The target is a DJ-1/PfpI family protein from Sphingomonadales.

Target sequence: MTQIAFLLFPGLTQLDLTGPAQFLSRMPGAKVDLVWKDRQPVMTDAGFAIVPTATFEEICSADVLCVPGGLGVSEVMEDDAAMAWVRAIGGQAAWVTSVCTGSLVLGAAGLLDGYRATTHWAWHH

Starting minibinder sequence: SSESKELLRAWLEFLELLLKYAKEEASSSDSDKPAYITFVIIFKDKGKSIEVRVTVNVNDKNWEEEVKKTLKEVLEKIDEFESN

Structure prediction before any mutation:
């Protein structure tokens, strides 16, 4: 079982979430969760909402963290509950990923510290 | 592991779709402003890590080839990483 957790937040770019979720959910044994503070619909940048599959309190660990981008990342970066969850999941996940401005959330969470970042992949001992 | 390869393959399939969308957007855009697409993937195993960061200006005519080259190298390196 591969637990895949996406941060869902108001104002995200829907493709940054739904695109990867479509492909990742096809992995045998994958479970995709879209995680926010509660289960109320979350409005995307595309004029439609997405309903979370779980809350921050229900998802305490994951194998993969995925953070989409969008104009809403600035509010996420100032949201203590969201940032605490991102730090908690990202600190133990084997894979930490982002799309577009979602990398700003990872940076603010300290998840990019201590890793070599390039426009290419990097090997780290 | 086969799970790591399947995960990376799924991400690469999404990245290929995103690149196609970005190419179409750049072709139809009336803006001269740069359009950046960034992916950050960090794989961690047993105190080792691989970081893949891809930042692309979709208005650069060579961006598609550069990203495809990078993703191919990542796949090859993942095989080495898991074999060690």
């Amino acid at each position: 079982m591969t637990q895949i957790a996406f941060l869902l937040f108001p104002g995200l770019t829907q493709l940054d979430l739904t695109g990867p979720a479509q492909f990742l959910s096809r992995m045998p044994g994958a479970k995709v969760d879209l995680v926010w503070k509660d289960r109320q619909p979350v409005m995307t940048d595309a004029g439609f909402a997405i309903v979370p599959t779980a809350t921050f309190e229900e998802i305490c660990s994951a194998d993969v963290l995925c953070v989409p981008g969008g104009l809403g990342v600035s509010e996420v970066m100032e949201d203590d509950a969201a940032m605490a969850w991102v730090r908690a999941i990202g600190g133990q996940a084997a894979w930490v990923t982002s799309v577009c401005t979602g990398s700003l959330v990872l940076g603010a969470a300290g998840l990019l510290d201590g890793y070599r970042a390039t426009t290419h992949w990097a090997w780290h001992h | 592991s086969s799970e790591s390869k399947e995960l990376l393959r799924a991400w690469l399939e999404f990245l290929e779709l995103l690149l196609k969308y970005a190419k179409e957007e750049a072709s139809s855009s009336d803006s001269d402003k740069p359009a950046y697409i960034t992916f950050v993937i960090i794989f961690k195993d047993k105190g080792k890590s691989i970081e893949v960061r891809v930042t692309v200006n979709v208005n650069d005519k060579n961006w598609e080839e550069e990203v495809k080259k990078t993703l191919k190298e990542v796949l090859e390196k993942i095989d080495e990483f898991e074999s060690n």

All structures and binding effects here are computed, and only experiments could confirm them.

## Candidate 1

In the binder's first strand, Thr38 pairs backbones with target Cys100, and Phe43 lies against target Trp95. What does p.Thr38Glu + p.Phe43His do?

Result: Predicted affinity increases greatly, making this candidate the reference for further replacements. Both contacts survive, while Glu38 adds a hydrogen bond to target Ser103 and His43 one to the target's Ala94 backbone. Either may help secure the strand.

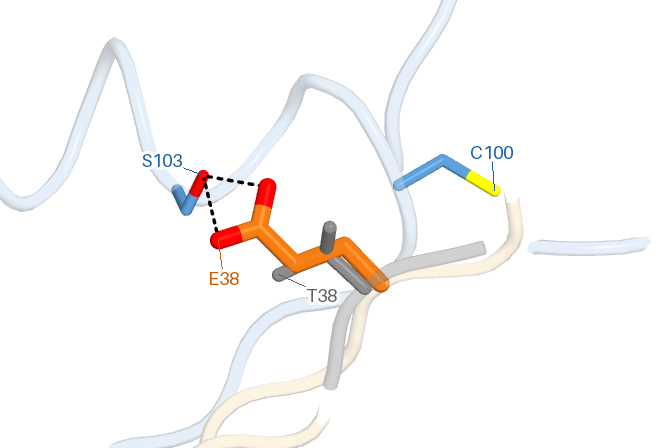
Position 38 (p.Thr38Glu) beside target Cys100 and Ser103, with the old side chain gray, the new orange and target residues blue. Dashes in these pictures mark polar contacts in a single prediction; the text goes by what most predictions agree on, which may be fewer bonds.

## Candidate 2

First-helix Leu7 nestles among target Leu24, Met27, Val64 and Trp95, while second-strand Ser49 pairs with target His124. How does p.Leu7Phe + p.Ser49Val fare?

Result: Predicted affinity decreases sharply. Phe7 additionally reaches target Thr97, but binder residues 49, 51 and 53 lose their backbone pairing, suggesting a loosened second strand.

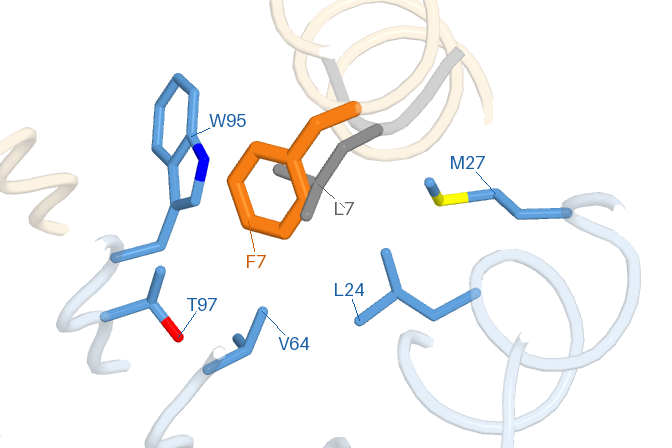
p.Leu7Phe among target Leu24, Met27, Val64, Trp95 and Thr97.

## Candidate 3

On the second strand, Lys48 touches target Trp123 and His125, and Glu51 hydrogen-bonds to target Ala122 and His124. What follows from p.Lys48Arg + p.Glu51Ile?

Result: The pair is predicted to diminish binding. Ile51 meets target Tyr115, but Arg48 finds no lasting partner. Lost backbone pairing at binder positions 51 and 53 may be the cost.

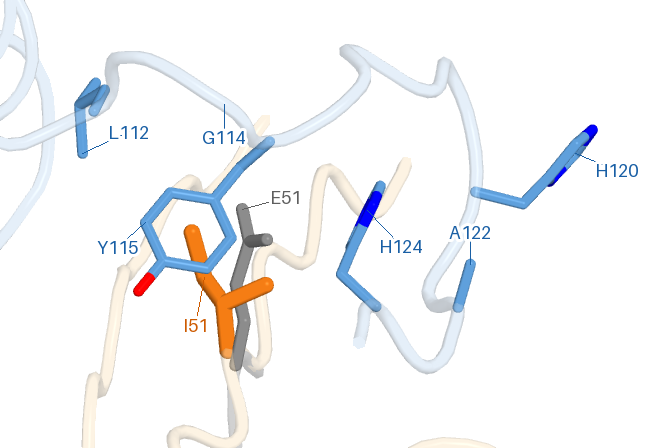
p.Glu51Ile near target Tyr115, Ala122 and His124.

## Candidate 4

First-helix Trp11 covers target Pro20, Leu24, Thr97 and Val99. With Glu51 still bonded to target Ala122 and His124, what about p.Trp11Thr + p.Glu51Trp?

Result: Predicted affinity decreases steeply. Trp51 makes broad contact, including target Leu112 and Tyr115, but its backbone pairing shifts and Thr11 loses touch. An exposed hydrophobic patch and a displaced strand are both plausible causes.

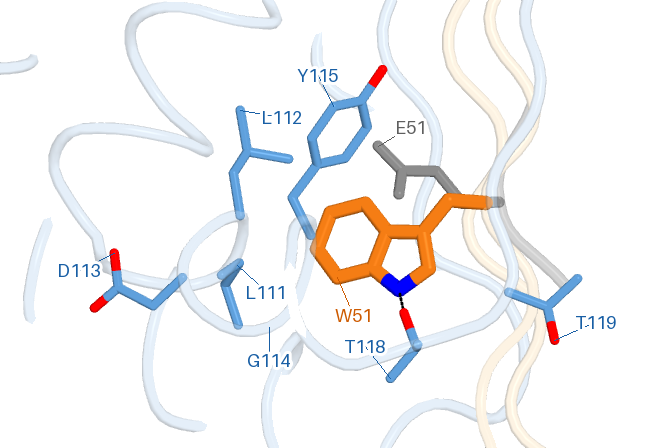
p.Glu51Trp near target Leu112, Tyr115, Thr118 and Thr119.

## Candidate 5

First-helix Leu18 only grazes target Leu15, and Glu51 retains its bonds to target Ala122 and His124. How does p.Leu18Tyr + p.Glu51Ile compare?

Result: This combination is predicted to boost binding and becomes the reference. Tyr18 rests against target Leu15, Val99 and Cys100 and hydrogen-bonds to Asp16, a setting suited to a ring with a polar tip. Ile51 meets target Tyr115, this time keeping the Ala122 pairing. Candidate 3 also carried Ile51, so Tyr18 is the likelier contributor, though untested alone.

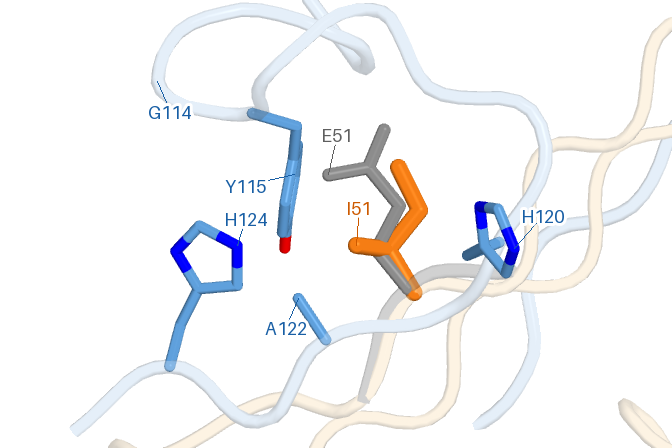
p.Glu51Ile beside target Tyr115 and Ala122.

## Candidate 6

First-helix Phe14 sits against target Gly19, Pro20 and Phe23, while loop residue Gly47 skims target His125. What is the effect of p.Phe14Met + p.Gly47Asp?

Result: Predicted affinity decreases, although both positions keep their partners. Methionine may fit less snugly than a flat ring, or the loop may need glycine's flexibility.

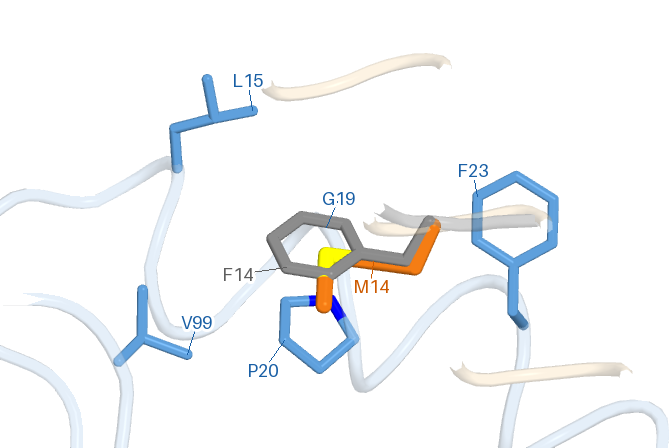
p.Phe14Met beside target Gly19, Pro20 and Phe23.

## Candidate 7

Leu7 occupies its hydrophobic pocket on the target, and second-helix Lys77 leans on target Trp121. What happens with p.Leu7Ala + p.Lys77Ile?

Result: The replacements are predicted to diminish binding. Ile77 keeps its partner, but Ala7 reaches only target Met27, and binder Trp11 loses target Pro20 and Leu24. Alanine probably underfills the pocket.

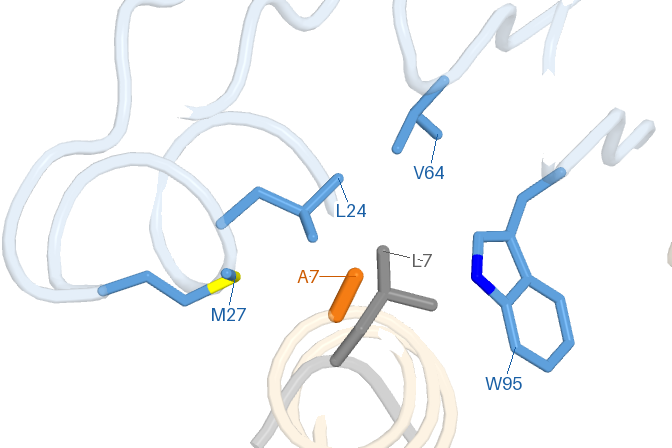
p.Leu7Ala with target Leu24, Met27, Val64 and Trp95.

## Candidate 8

First-strand Lys44 bonds to the target backbone at Gly90, Ala93 and Ala94, and second-helix Thr70 touches target His120 and Trp121. Where does p.Lys44Gln + p.Thr70Ile lead?

Result: Predicted affinity is essentially unchanged, and the reference stays. Gln44 makes the same bonds, suggesting that the charge is dispensable. Ile70 retains only target Trp121.

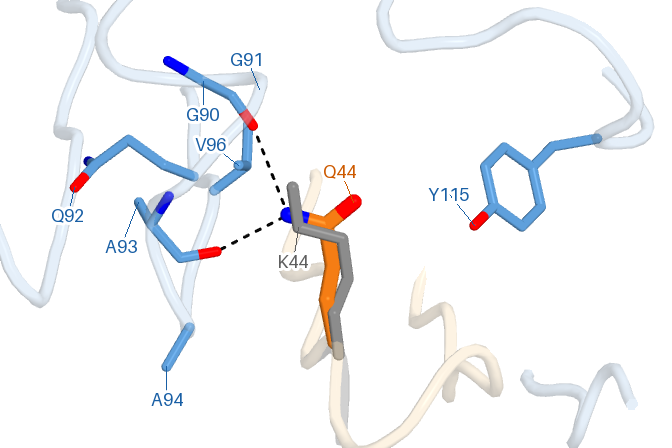
p.Lys44Gln near target Gly90, Ala93 and Ala94.

## Candidate 9

Ile51 contacts target Tyr115 and Ala122, and Leu7 sits in the pocket by target Val64. What does p.Leu7Ala + p.Ile51Leu yield?

Result: Predicted affinity decreases. Leu51 preserves its contacts, whereas Ala7 again holds only target Met27. The recurrence points toward lost pocket filling.

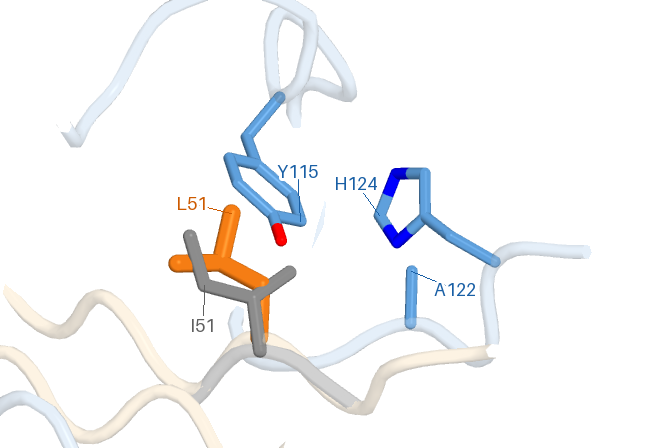
p.Ile51Leu beside target Tyr115 and Ala122.

## Candidate 10

First-helix Glu6 rests on target Met27, and Lys48 on target His125. How does p.Glu6Gly + p.Lys48Trp perform?

Result: A large decrease in affinity is predicted. Gly6 hardly reaches its partner, Trp48 has none, and binder His43 loses its bond to target Ala94. Glycine may destabilize the helix, or tryptophan may disturb the strands.

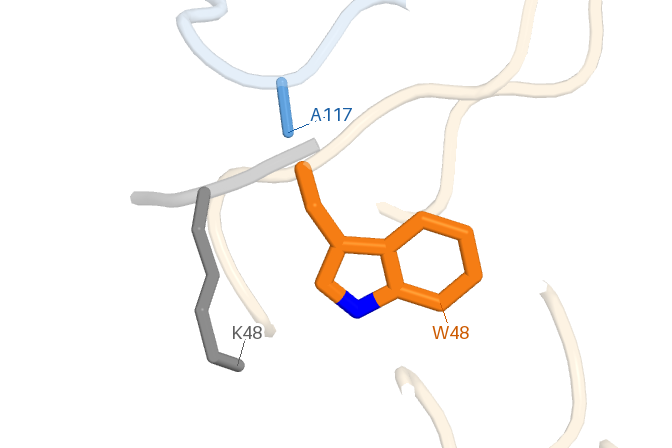
p.Lys48Trp and target Ala117, with the old binder overlaid on the new pose.

## Candidate 11

In the second helix, Thr70 meets target His120 and Trp121, while Ile78 brushes target Trp95. What comes of p.Thr70Tyr + p.Ile78Val?

Result: Predicted affinity decreases. Tyr70 trades target His120 for Thr119, and Val78 falls out of reach. These modest shifts offer no clear explanation.

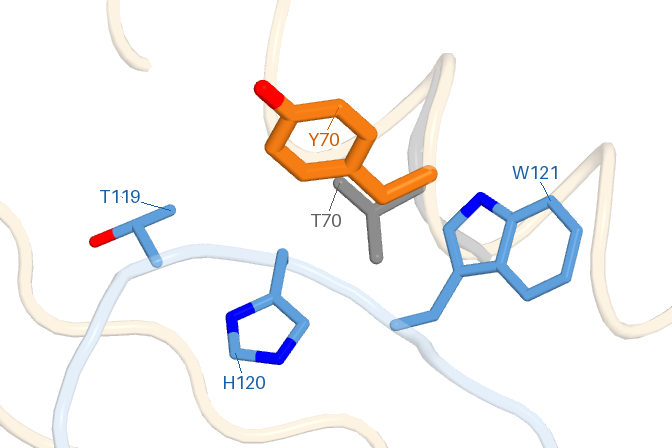
p.Thr70Tyr near target Thr119, His120 and Trp121.

## Candidate 12

Second-strand Val54 and Val56 make no persistent target contact. What would p.Val54Ile + p.Val56Ile do?

Result: Predicted affinity holds about level, and neither replacement is kept. Ile54 reaches target His120 and Ile56 touches no target residue, so extra bulk seems to offer little here.

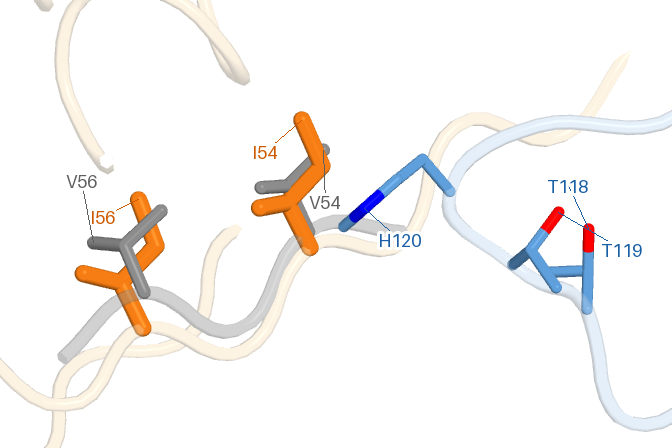
p.Val54Ile + p.Val56Ile near target Thr118, Thr119 and His120.

## Candidate 13

First-helix Leu8 lies on target Trp95, and first-strand Phe39 grazes target Ser98. How does p.Leu8Gly + p.Phe39Met turn out?

Result: The pair is predicted to diminish binding greatly. Gly8 loses target Trp95, while Met39 remains marginal. Glycine may weaken both packing and helix, and removing the phenylalanine ring could unsettle the binder's fold.

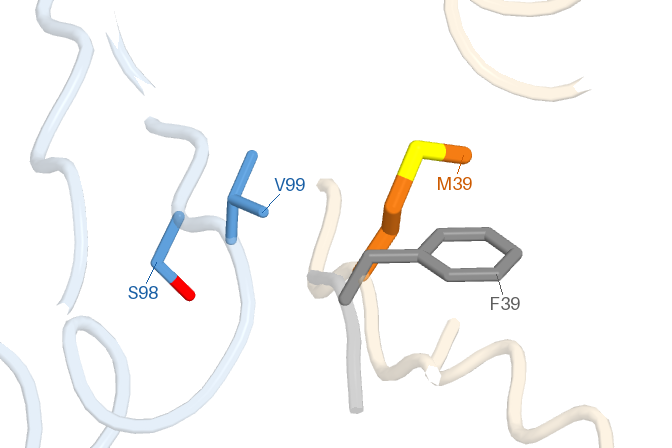
p.Phe39Met near target Ser98 and Val99.

## Candidate 14

Leu8 and Lys77 lie against target Trp95 and Trp121, respectively. What is expected of p.Leu8Phe + p.Lys77Arg?

Result: Predicted affinity decreases. Both contacts persist, but binder Leu7 loses target Val64, so the bulkier Phe8 may nudge the helix aside.

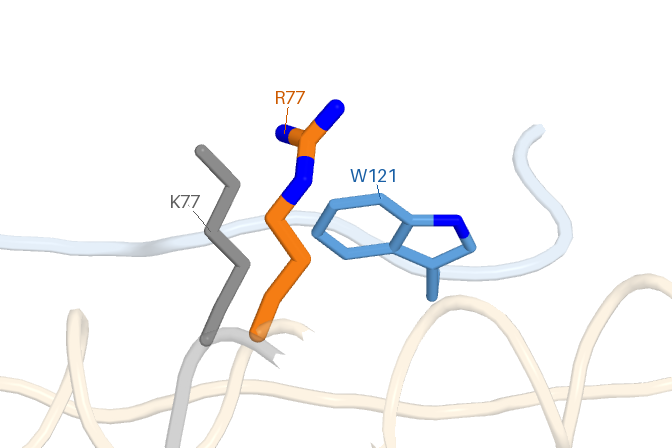
p.Lys77Arg beside target Trp121.

## Candidate 15

His43 bonds to the target's Ala94 backbone and touches Trp95, while second-helix Glu80 meets target Trp123. What about p.His43Phe + p.Glu80Lys?

Result: Predicted affinity decreases substantially. Phe43 keeps the packing but lacks the hydrogen bond, and Lys80 loses its partner. This fits a role for His43 in candidate 1, although the charge reversal could also be responsible.

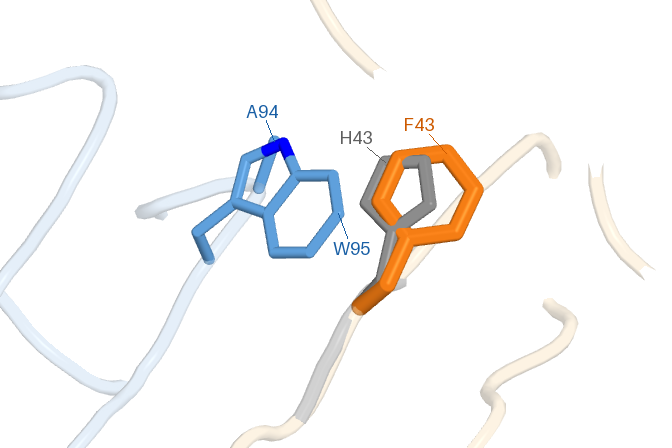
p.His43Phe beside target Ala94 and Trp95.

## Candidate 16

In the first helix, Glu6 touches target Met27 and Tyr21 touches target Leu15. How does p.Glu6Lys + p.Tyr21Ala compare?

Result: Predicted affinity stays much the same, as does the reference. Lys6 only skims its partner and Ala21 loses contact, suggesting that both interactions are peripheral.

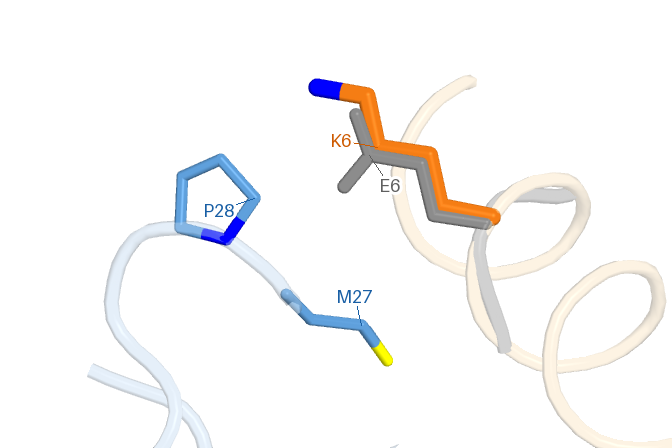
p.Glu6Lys near target Met27 and Pro28.

## Candidate 17

Leu7 fills its target pocket, and second-strand Ile50 lightly touches target Trp121, Ala122 and Trp123. What results from p.Leu7Phe + p.Ile50Leu?

Result: No appreciable change in affinity is predicted, so the reference stands. Phe7 again adds target Thr97, and Leu50 remains marginal. The pocket apparently accepts a ring, casting suspicion on Val49 in candidate 2, though the surrounding sequence differed there.

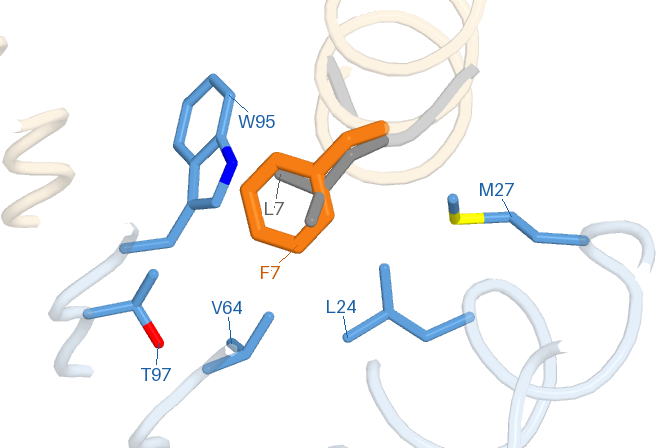
p.Leu7Phe with target Leu24, Met27, Val64, Trp95 and Thr97.

## What the predictions favor

The best design is candidate 5, carrying p.Leu18Tyr + p.Thr38Glu + p.Phe43His + p.Glu51Ile, with predicted affinity far above the start.

Final sequence: SSESKELLRAWLEFLELYLKYAKEEASSSDSDKPAYIEFVIIHKDKGKSIIVRVTVNVNDKNWEEEVKKTLKEVLEKIDEFESN

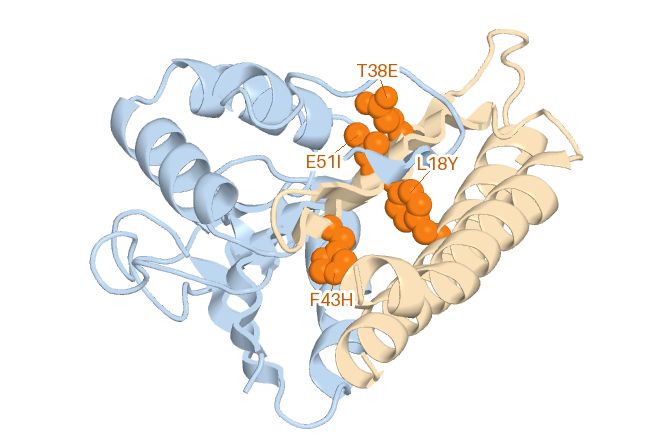
The final complex, with the target pale blue, the binder pale orange and side chains differing from the start as orange spheres.

Because replacements came in pairs, individual preferences remain inferences. On the binder's first helix, the predictions favor leucine or phenylalanine at 7, leucine at 8 against target Trp95, and aromatic Trp11 and Phe14 around target Pro20. Tyr18 adds packing and a hydrogen bond to target Asp16.

They also favor intact backbone pairing along target Ala94 to Cys100 and His120 to His124. The binder's strands support this with polar Glu38 and His43, a hydrogen-bond donor such as lysine or glutamine at 44, small Ser49, and Ile51 against target Tyr115. Its second helix lies against target Trp121 and Trp123.

The modelled losses argue against shrinking binder residues 7, 8 or 11, placing glycine in the first helix, or introducing bulky replacements that disturb the strand pairing.